The target is protoporphyrinogen IX dehydrogenase [quinone] from Zooshikella.

Target sequence: MKPVLLLYYSRDGQTKKIMQFIAQHMSCQLSTCVVALTANGESINIEKYSAVLIAGGVRHGAHPKALTRWMKVHSQQLDAKQTGLISVNLTARKVNRDQIDSNPYLKKWLLELNFRPDMVGVFAGALQYSKYALTDKLLVKLIMKMTNGPTDTSKDYEFTDWSQVTDFSNKFSDLILSSA

Starting binder sequence: SDYLEEFEKVRKKLFKNKNPFFKKLFAKFFKFIVDESDDKEIKPLVKFFKKIAEKNDDFIEEFNAPSKDYPDDDDSEKEAGEILEDFLLNWII

Computed backbone of the complex, before any changes:
Amino acid sequence: MKPVLLLYYSRDGQTKKIMQFIAQHMSCQLSTCVVALTANGESINIEKYSAVLIAGGVRHGAHPKALTRWMKVHSQQLDAKQTGLISVNLTARKVNRDQIDSNPYLKKWLLELNFRPDMVGVFAGALQYSKYALTDKLLVKLIMKMTNGPTDTSKDYEFTDWSQVTDFSNKFSDLILSSA
Amino acid sequence: SDYLEEFEKVRKKLFKNKNPFFKKLFAKFFKFIVDESDDKEIKPLVKFFKKIAEKNDDFIEEFNAPSKDYPDDDDSEKEAGEILEDFLLNWII
């Protein structure tokens, strides 16, 4: 069986970490290839792959424009494959926002696309104070102070629910294997 | 104090689209800012909101759309604060 493509955009490490975890979990049953889409627009031959899983994180209110554009350009090829789409955003850390029909960023992203993924997921990312510029660090601290969230800027905080990621990985593997 | 006046101007500009949920959200957030912050904490926030007010039809559109994801009444001050927190964090980082 051809490998599964796991495609993400290289803006932060948490989306990469999630995709690498999914690839390792899927590797018990399926061959996987994890690829970062760069700003140059990497040429990817979708026909080499049995399925495509795509992940993007929200920054500055939006998912990566280059990733969205890539999906639109390749929509006919993607529509011919089993496809998954993952949104990584901090809103998903909340119980009432961790589902497809309750996460506003995933819903908005799906409306922008010209094809329909066969499976979608949404996962919480991380609060990575160590990576923020000083002004962003102070702003995030102030916002967290409002809600009694994490304010120790010497630490990073991971909100990702790895059991949810595991469950998604199993379901996506089953989807691929059932259609083989 | 100059930051408080400037913040109010930015708030008024954002509320021109009159999302009732967003209006309540900012009223609670604005009160928190007035009550709990000093100039060091306020300055980055004013800068962020000036930028978003200049550039952000998408920000304003998100809060003007009816959505079951966000309450459209004023019963939950704590829930409103959490929604604003999430919204702002996704726009900052």

All structures and binding effects here come from calculation, not from experiment.

Trial 1 makes the swaps N90H/W91S in the binder's fifth helix. The starting design has no reliable placement on the target, so neither old residue has known partners. Predicted binding is about the same. The variant cannot be placed reliably either, which leaves the chemistry at these positions unreadable. The starting sequence remains the working design.

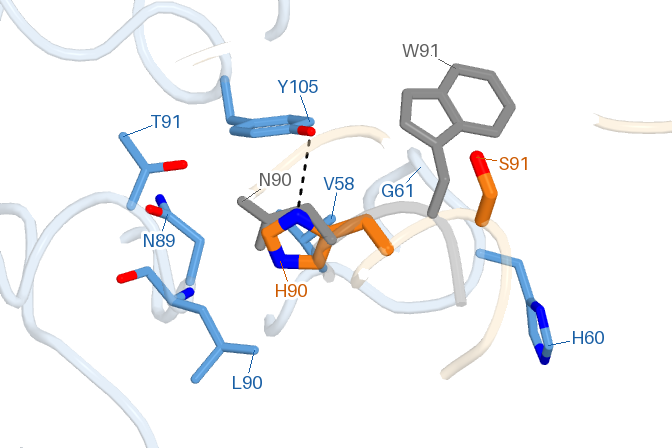
N90H/W91S near target V58, H60, G61, L90 and Y105, with old side chains in gray, new ones in orange and target residues in blue. Throughout, dashed lines are the polar contacts of just the one model drawn; the text counts only contacts that most of the models share.

Trial 2 is F32K/E85D/W91Y, with the first swap in helix 2 and the others in helix 5, again with no dependable contacts to start from. Predicted affinity hardly moves. The binder's position stays uncertain, and the swaps are dropped.

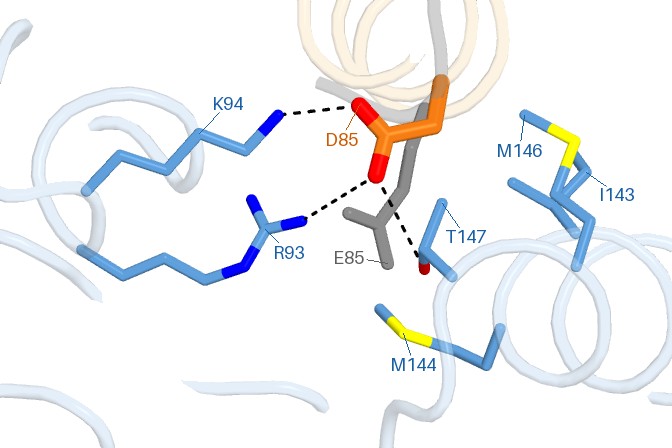
E85D near target R93, K94, I143, M144, M146 and T147.

Trial 3, P66V, replaces a proline in helix 4 whose surroundings on the target are likewise undefined. The modelled interface improves. The binder now takes a well-defined position, with V66 against the target's P104 and Y105. Valine restores the backbone NH that proline lacks and offers a nonpolar surface to those two rings, so it may help both the helix and its fit. P66V enters the working design.

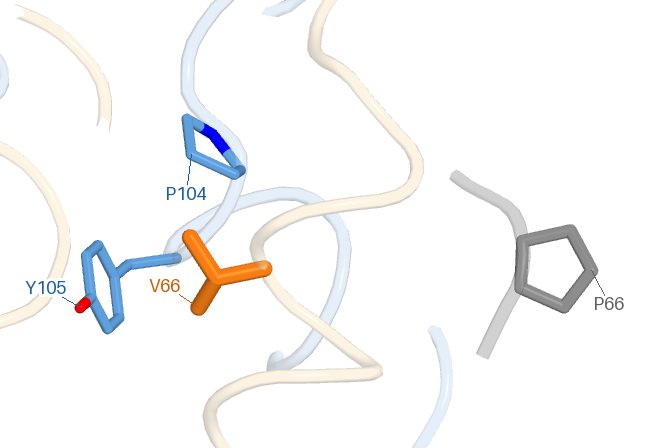
P66V beside target P104 and Y105, with the old binder superimposed on the new pose.

Trial 4 is A65V, one residue earlier in helix 4, where alanine rests against the target's K108. Predicted binding is essentially unchanged. Valine meets the same lysine and finds no other partner, so its extra bulk seems to add little. Alanine stays.

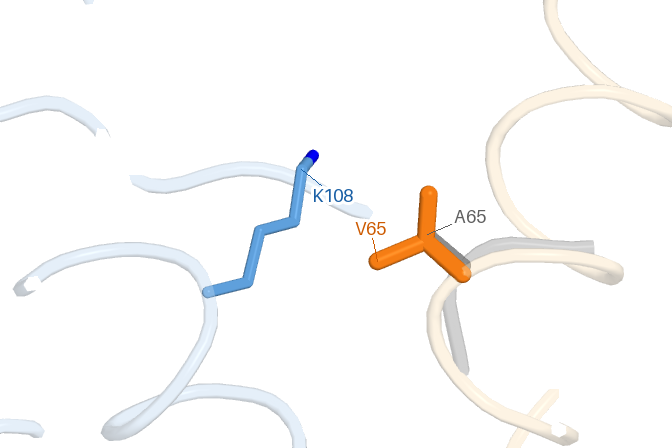
A65V beside target K108.

Trial 5, L88Q/L89V, changes two leucines in helix 5. Binder L88 touches the target's I143, and binder L89 lies against its V140, I143 and M144. Predicted affinity falls sharply, and the binder no longer has a trustworthy placement. Glutamine brings a polar amide to a hydrophobic patch, while valine has less reach and suits a helix less well. Either could be responsible, and both leucines are retained.

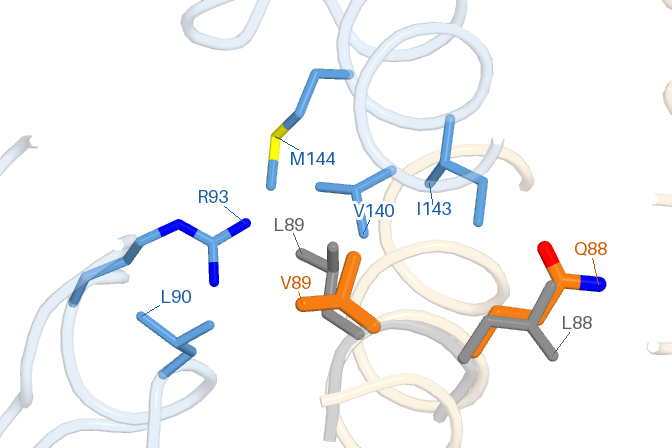
L88Q/L89V near target L90, R93, V140, I143 and M144.

Trial 6 puts I93E at the binder's C-terminal residue, where isoleucine contacts the target's L90, Y132 and V140. This variant is predicted to bind worse. Glutamate still touches L90, hydrogen-bonds to Y132 and makes a backbone hydrogen bond to target R59, but leaves V140. The new bonds probably do not repay the cost of placing a charge among largely nonpolar side chains. The swap is discarded.

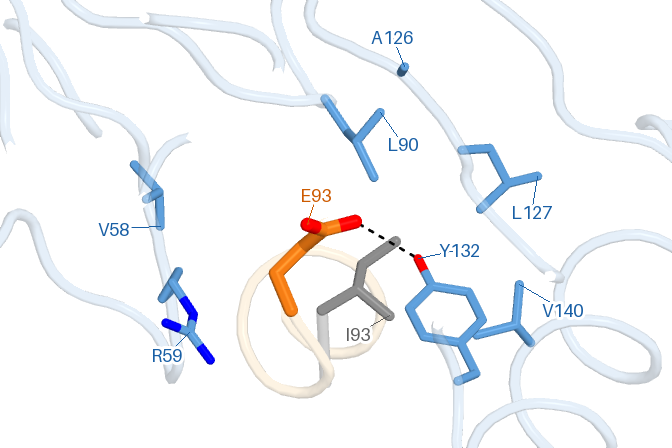
I93E among target V58, R59, L90, Y132 and V140.

Trial 7 combines L45V/D69Y/I93T. In helix 3, L45 touches the target's L139. In helix 4, D69 contacts target P104 and forms a salt bridge with K107, while I93 again lies against L90, Y132 and V140.

Predicted binding is stronger. Y69 gives up the salt bridge but spreads across P104, K107, K108 and L111, with a backbone hydrogen bond to K107. V45 only grazes target L139 and L142, and T93 keeps L90 and Y132 without reaching V140. A broad ring covering proline, leucine and the hydrocarbon stems of lysines is a plausible source of the gain, though no swap is tested alone. All three join the working design.

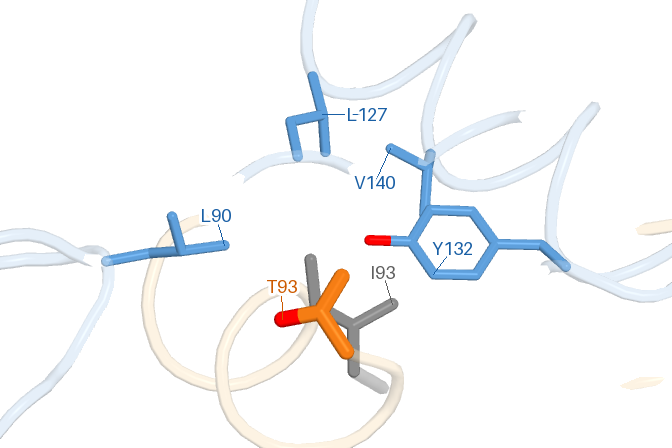
I93T beside target L90, L127, Y132 and V140.

Trial 8 is G81T/N90D, both in helix 5. G81 has no lasting partner on the target. Binder N90 sits against target V58 and Y105, makes backbone-to-backbone hydrogen bonds with H60 and G61, and also hydrogen-bonds to T91 and the backbone of L90.

The modelled interface deteriorates. T81 stays clear of the target. D90 keeps most of the asparagine's partners but loses the G61 bond, and binder E82 loses its salt bridge to target K94. A charge in this close-fitting site may be unfavorable, although the paired swaps leave the cause open. Neither is kept.

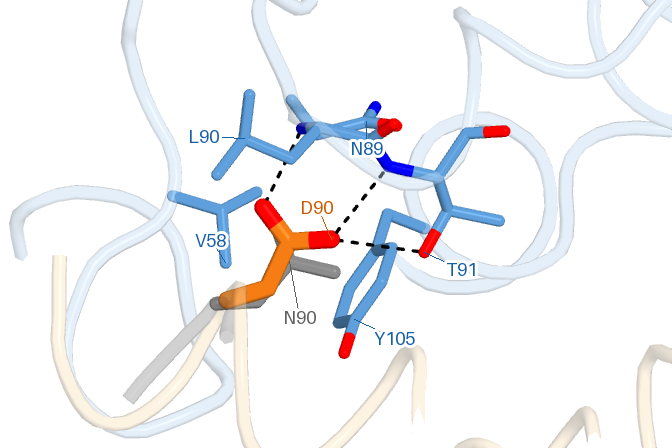
N90D among target V58, N89, L90, T91 and Y105.

Trial 9 applies N90D alone, to the same asparagine between target V58, H60, G61, L90, T91 and Y105. Predicted affinity falls, so in this setting the aspartate lowers it without G81T. The G61 bond is missing again, and binder E82 now loses its salt bridge to target R97. Aspartate has nearly the same shape but lacks the amide's hydrogen-bond donor, which may unsettle the local arrangement. N90 stays.

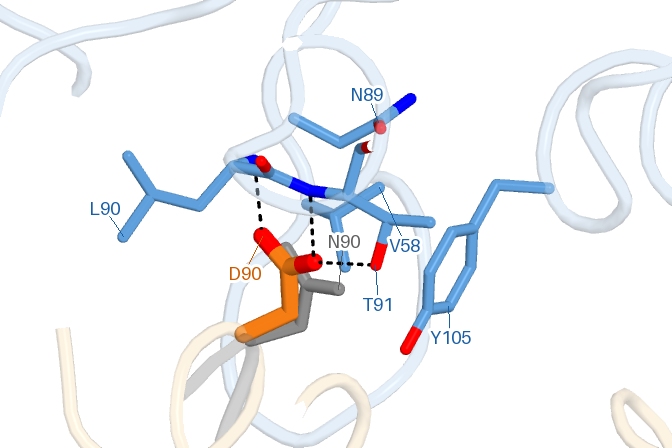
N90D alone, with target V58, N89, L90, T91 and Y105.

Trial 10 is F48H/E82Q. F48, in helix 3, leans on the target's L139, and E82, in helix 5, forms salt bridges with its K94 and R97. Predicted binding is weaker. H48 only brushes target T135, D136 and L139, and Q82 makes faint contact with K94 and R97. Histidine is a more polar partner for leucine, and neutral glutamine cannot form salt bridges, so either swap could explain the loss. The working design is unchanged.

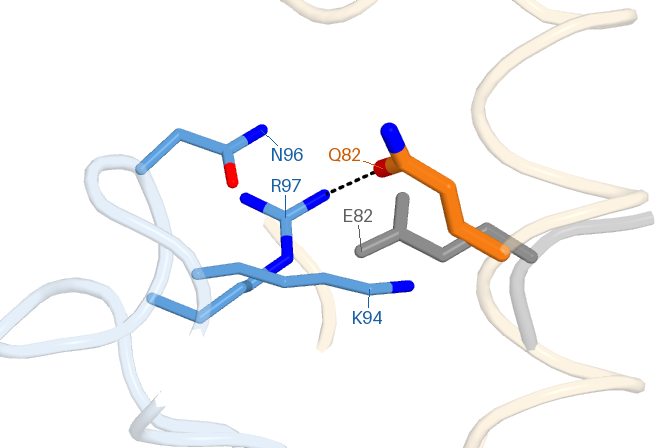
E82Q near target K94, N96 and R97.

Trial 11 pairs P71W/N90Y. P71, in the loop after helix 4, lightly touches the target's R97, and N90 holds its hydrogen-bond network around target H60, G61, L90 and T91. The variant is predicted to bind much worse. W71 finds no consistent partner. Y90 keeps many contacts and adds a hydrogen bond to target N89, but its G61 bond goes, as does the backbone bond between binder W91 and target H60. The large ring may displace the end of the helix, or removing proline may alter the loop. Both swaps are dropped.

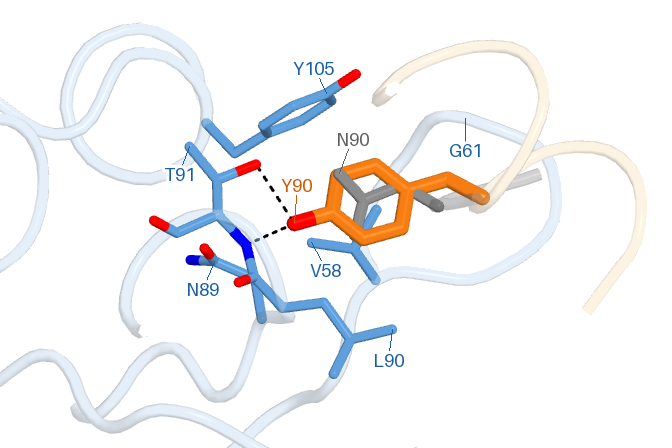
N90Y among target V58, G61, N89, L90, T91 and Y105.

Trial 12 is F32K/G81T. F32, in helix 2, touches the target's M146, while G81 remains away from the interface. Predicted affinity rises. K32 still contacts M146, and T81 still has no regular partner. Nearby, binder I33 gains contact with M146 and binder E41 with target L142, though other contacts, including a salt bridge from binder E79 to target R97, disappear.

The contacts do not clearly explain the gain. Lysine may suit a partly exposed position, and replacing glycine may steady helix 5, but each swap has appeared before in a combination that brought no benefit. Both are carried into the working design.

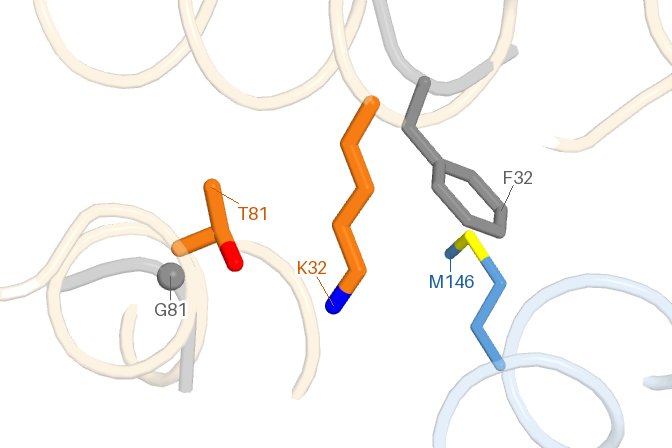
F32K/G81T, with target M146.

Trial 13 makes A65D/Y70R. A65 rests on the target's K108, and Y70, just past helix 4, touches its P104. The modelled interface deteriorates greatly. Neither new residue holds a contact with the target, and binder K32 and I33 come away from target M146, suggesting a wider shift. Aspartate forms no salt bridge with K108, and arginine may be repelled by the nearby lysines. Since valine is tolerated at position 65, charge looks a likelier problem there than size, but the two swaps cannot be separated. Neither is adopted.

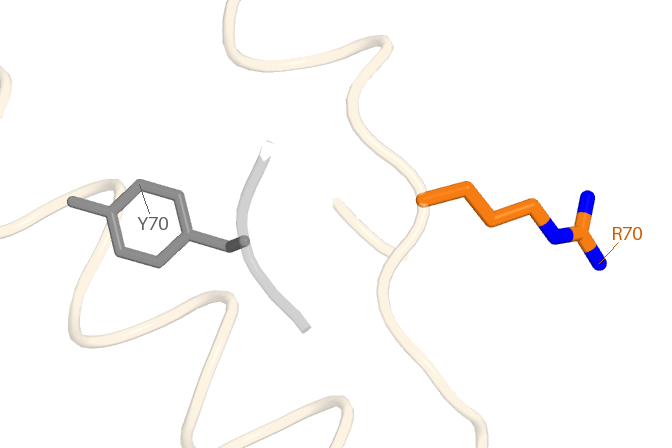
Y70R with the old binder superimposed on the new pose and no target residue near enough to draw.

Trial 14 is L89Y/N90E in helix 5. Binder L89 covers the target's V140, I143 and M144, and N90 makes its usual bonds to target H60, G61, L90 and T91. Predicted binding is weaker. Y89 leaves V140, reaches target R93, and hydrogen-bonds to T147 and the backbone of I143. E90 preserves the asparagine's contacts, but binder D86 loses its hydrogen bond to target T91. Poorer filling of the hydrophobic patch or the longer, charged residue at 90 could outweigh the added bonds. The working design stays as it is.

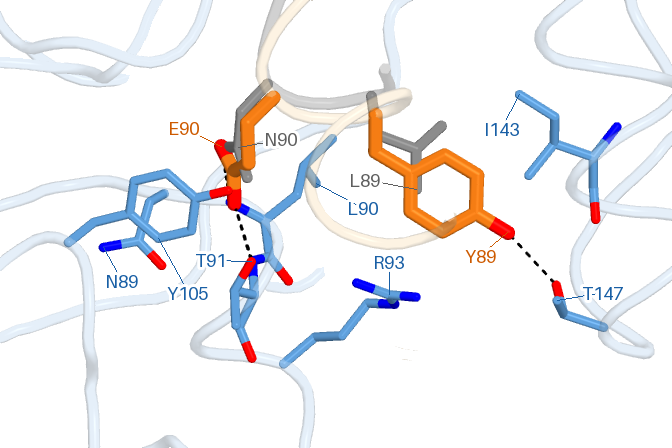
L89Y/N90E among target N89, L90, T91, R93, Y105, I143 and T147.

Trial 15 returns to N90D, now alongside K32 and T81, with the asparagine's partners as before. Predicted affinity is about level. This time D90 keeps the backbone bonds to both target H60 and G61, although binder E62 and E82 lose salt bridges to target K108 and R97, respectively. The retained G61 bond may explain the difference from trial 9, suggesting that aspartate's cost depends on the rest of the binder. N90 is kept.

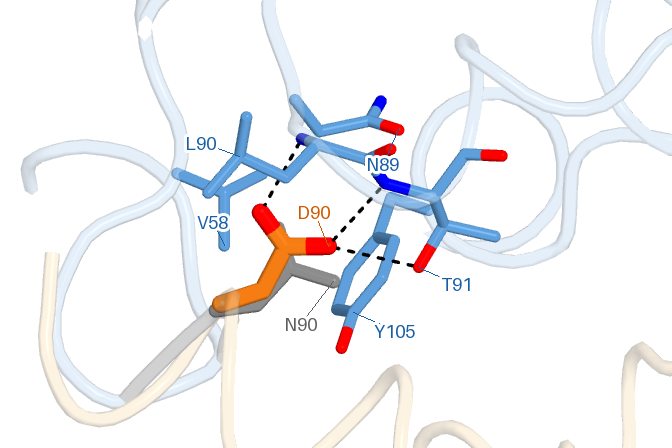
N90D in the K32/T81 background, with target V58, N89, L90, T91 and Y105.

The best design is the one from trial 12, carrying F32K/L45V/P66V/D69Y/G81T/I93T. It has a confidently modelled interface and is predicted to bind far better than the starting design.

Final binder sequence: SDYLEEFEKVRKKLFKNKNPFFKKLFAKFFKKIVDESDDKEIKPVVKFFKKIAEKNDDFIEEFNAVSKYYPDDDDSEKEATEILEDFLLNWIT

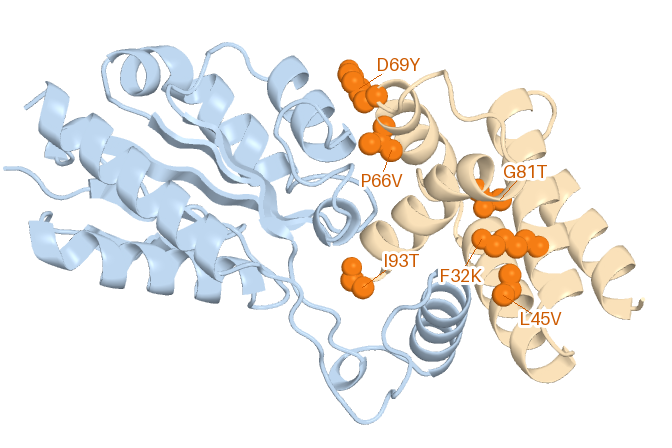
The whole final complex, with the target in pale blue, the binder in pale orange and side chains that differ from the start as orange spheres.

The predictions favor a binder that covers two nonpolar areas of this target. The first, around target L139, V140, I143 and M144, takes binder L88, L89 and I92, with F48 alongside and K32 and I33 reaching target M146. The second, around target P104, Y105, K108 and L111, takes valine rather than proline at binder position 66, aromatic rings at 69 and 70, and a small uncharged residue at 65. Only at 66 is a gain traced to a single swap.

Polar contacts complete the modelled interface. No replacement tried improves on the compact, neutral N90, which with binder W91 bonds to the target's backbone at H60 and G61. Acidic binder residues E82 and D86 face the target's K94, and E82 also reaches R97. Position 93 favors an uncharged side chain, isoleucine or threonine, against target L90 and Y132.

The predictions argue against a charge at 93 and, less firmly, at 90. On the evidence of combined swaps, they also disfavor charges at 65 and 70, replacing the leucines at 88 and 89, large rings at 71 and 90, a more polar ring at 48, and neutralizing E82. Extra hydrogen bonds bring no predicted benefit in the variants that give up nonpolar contact to make them.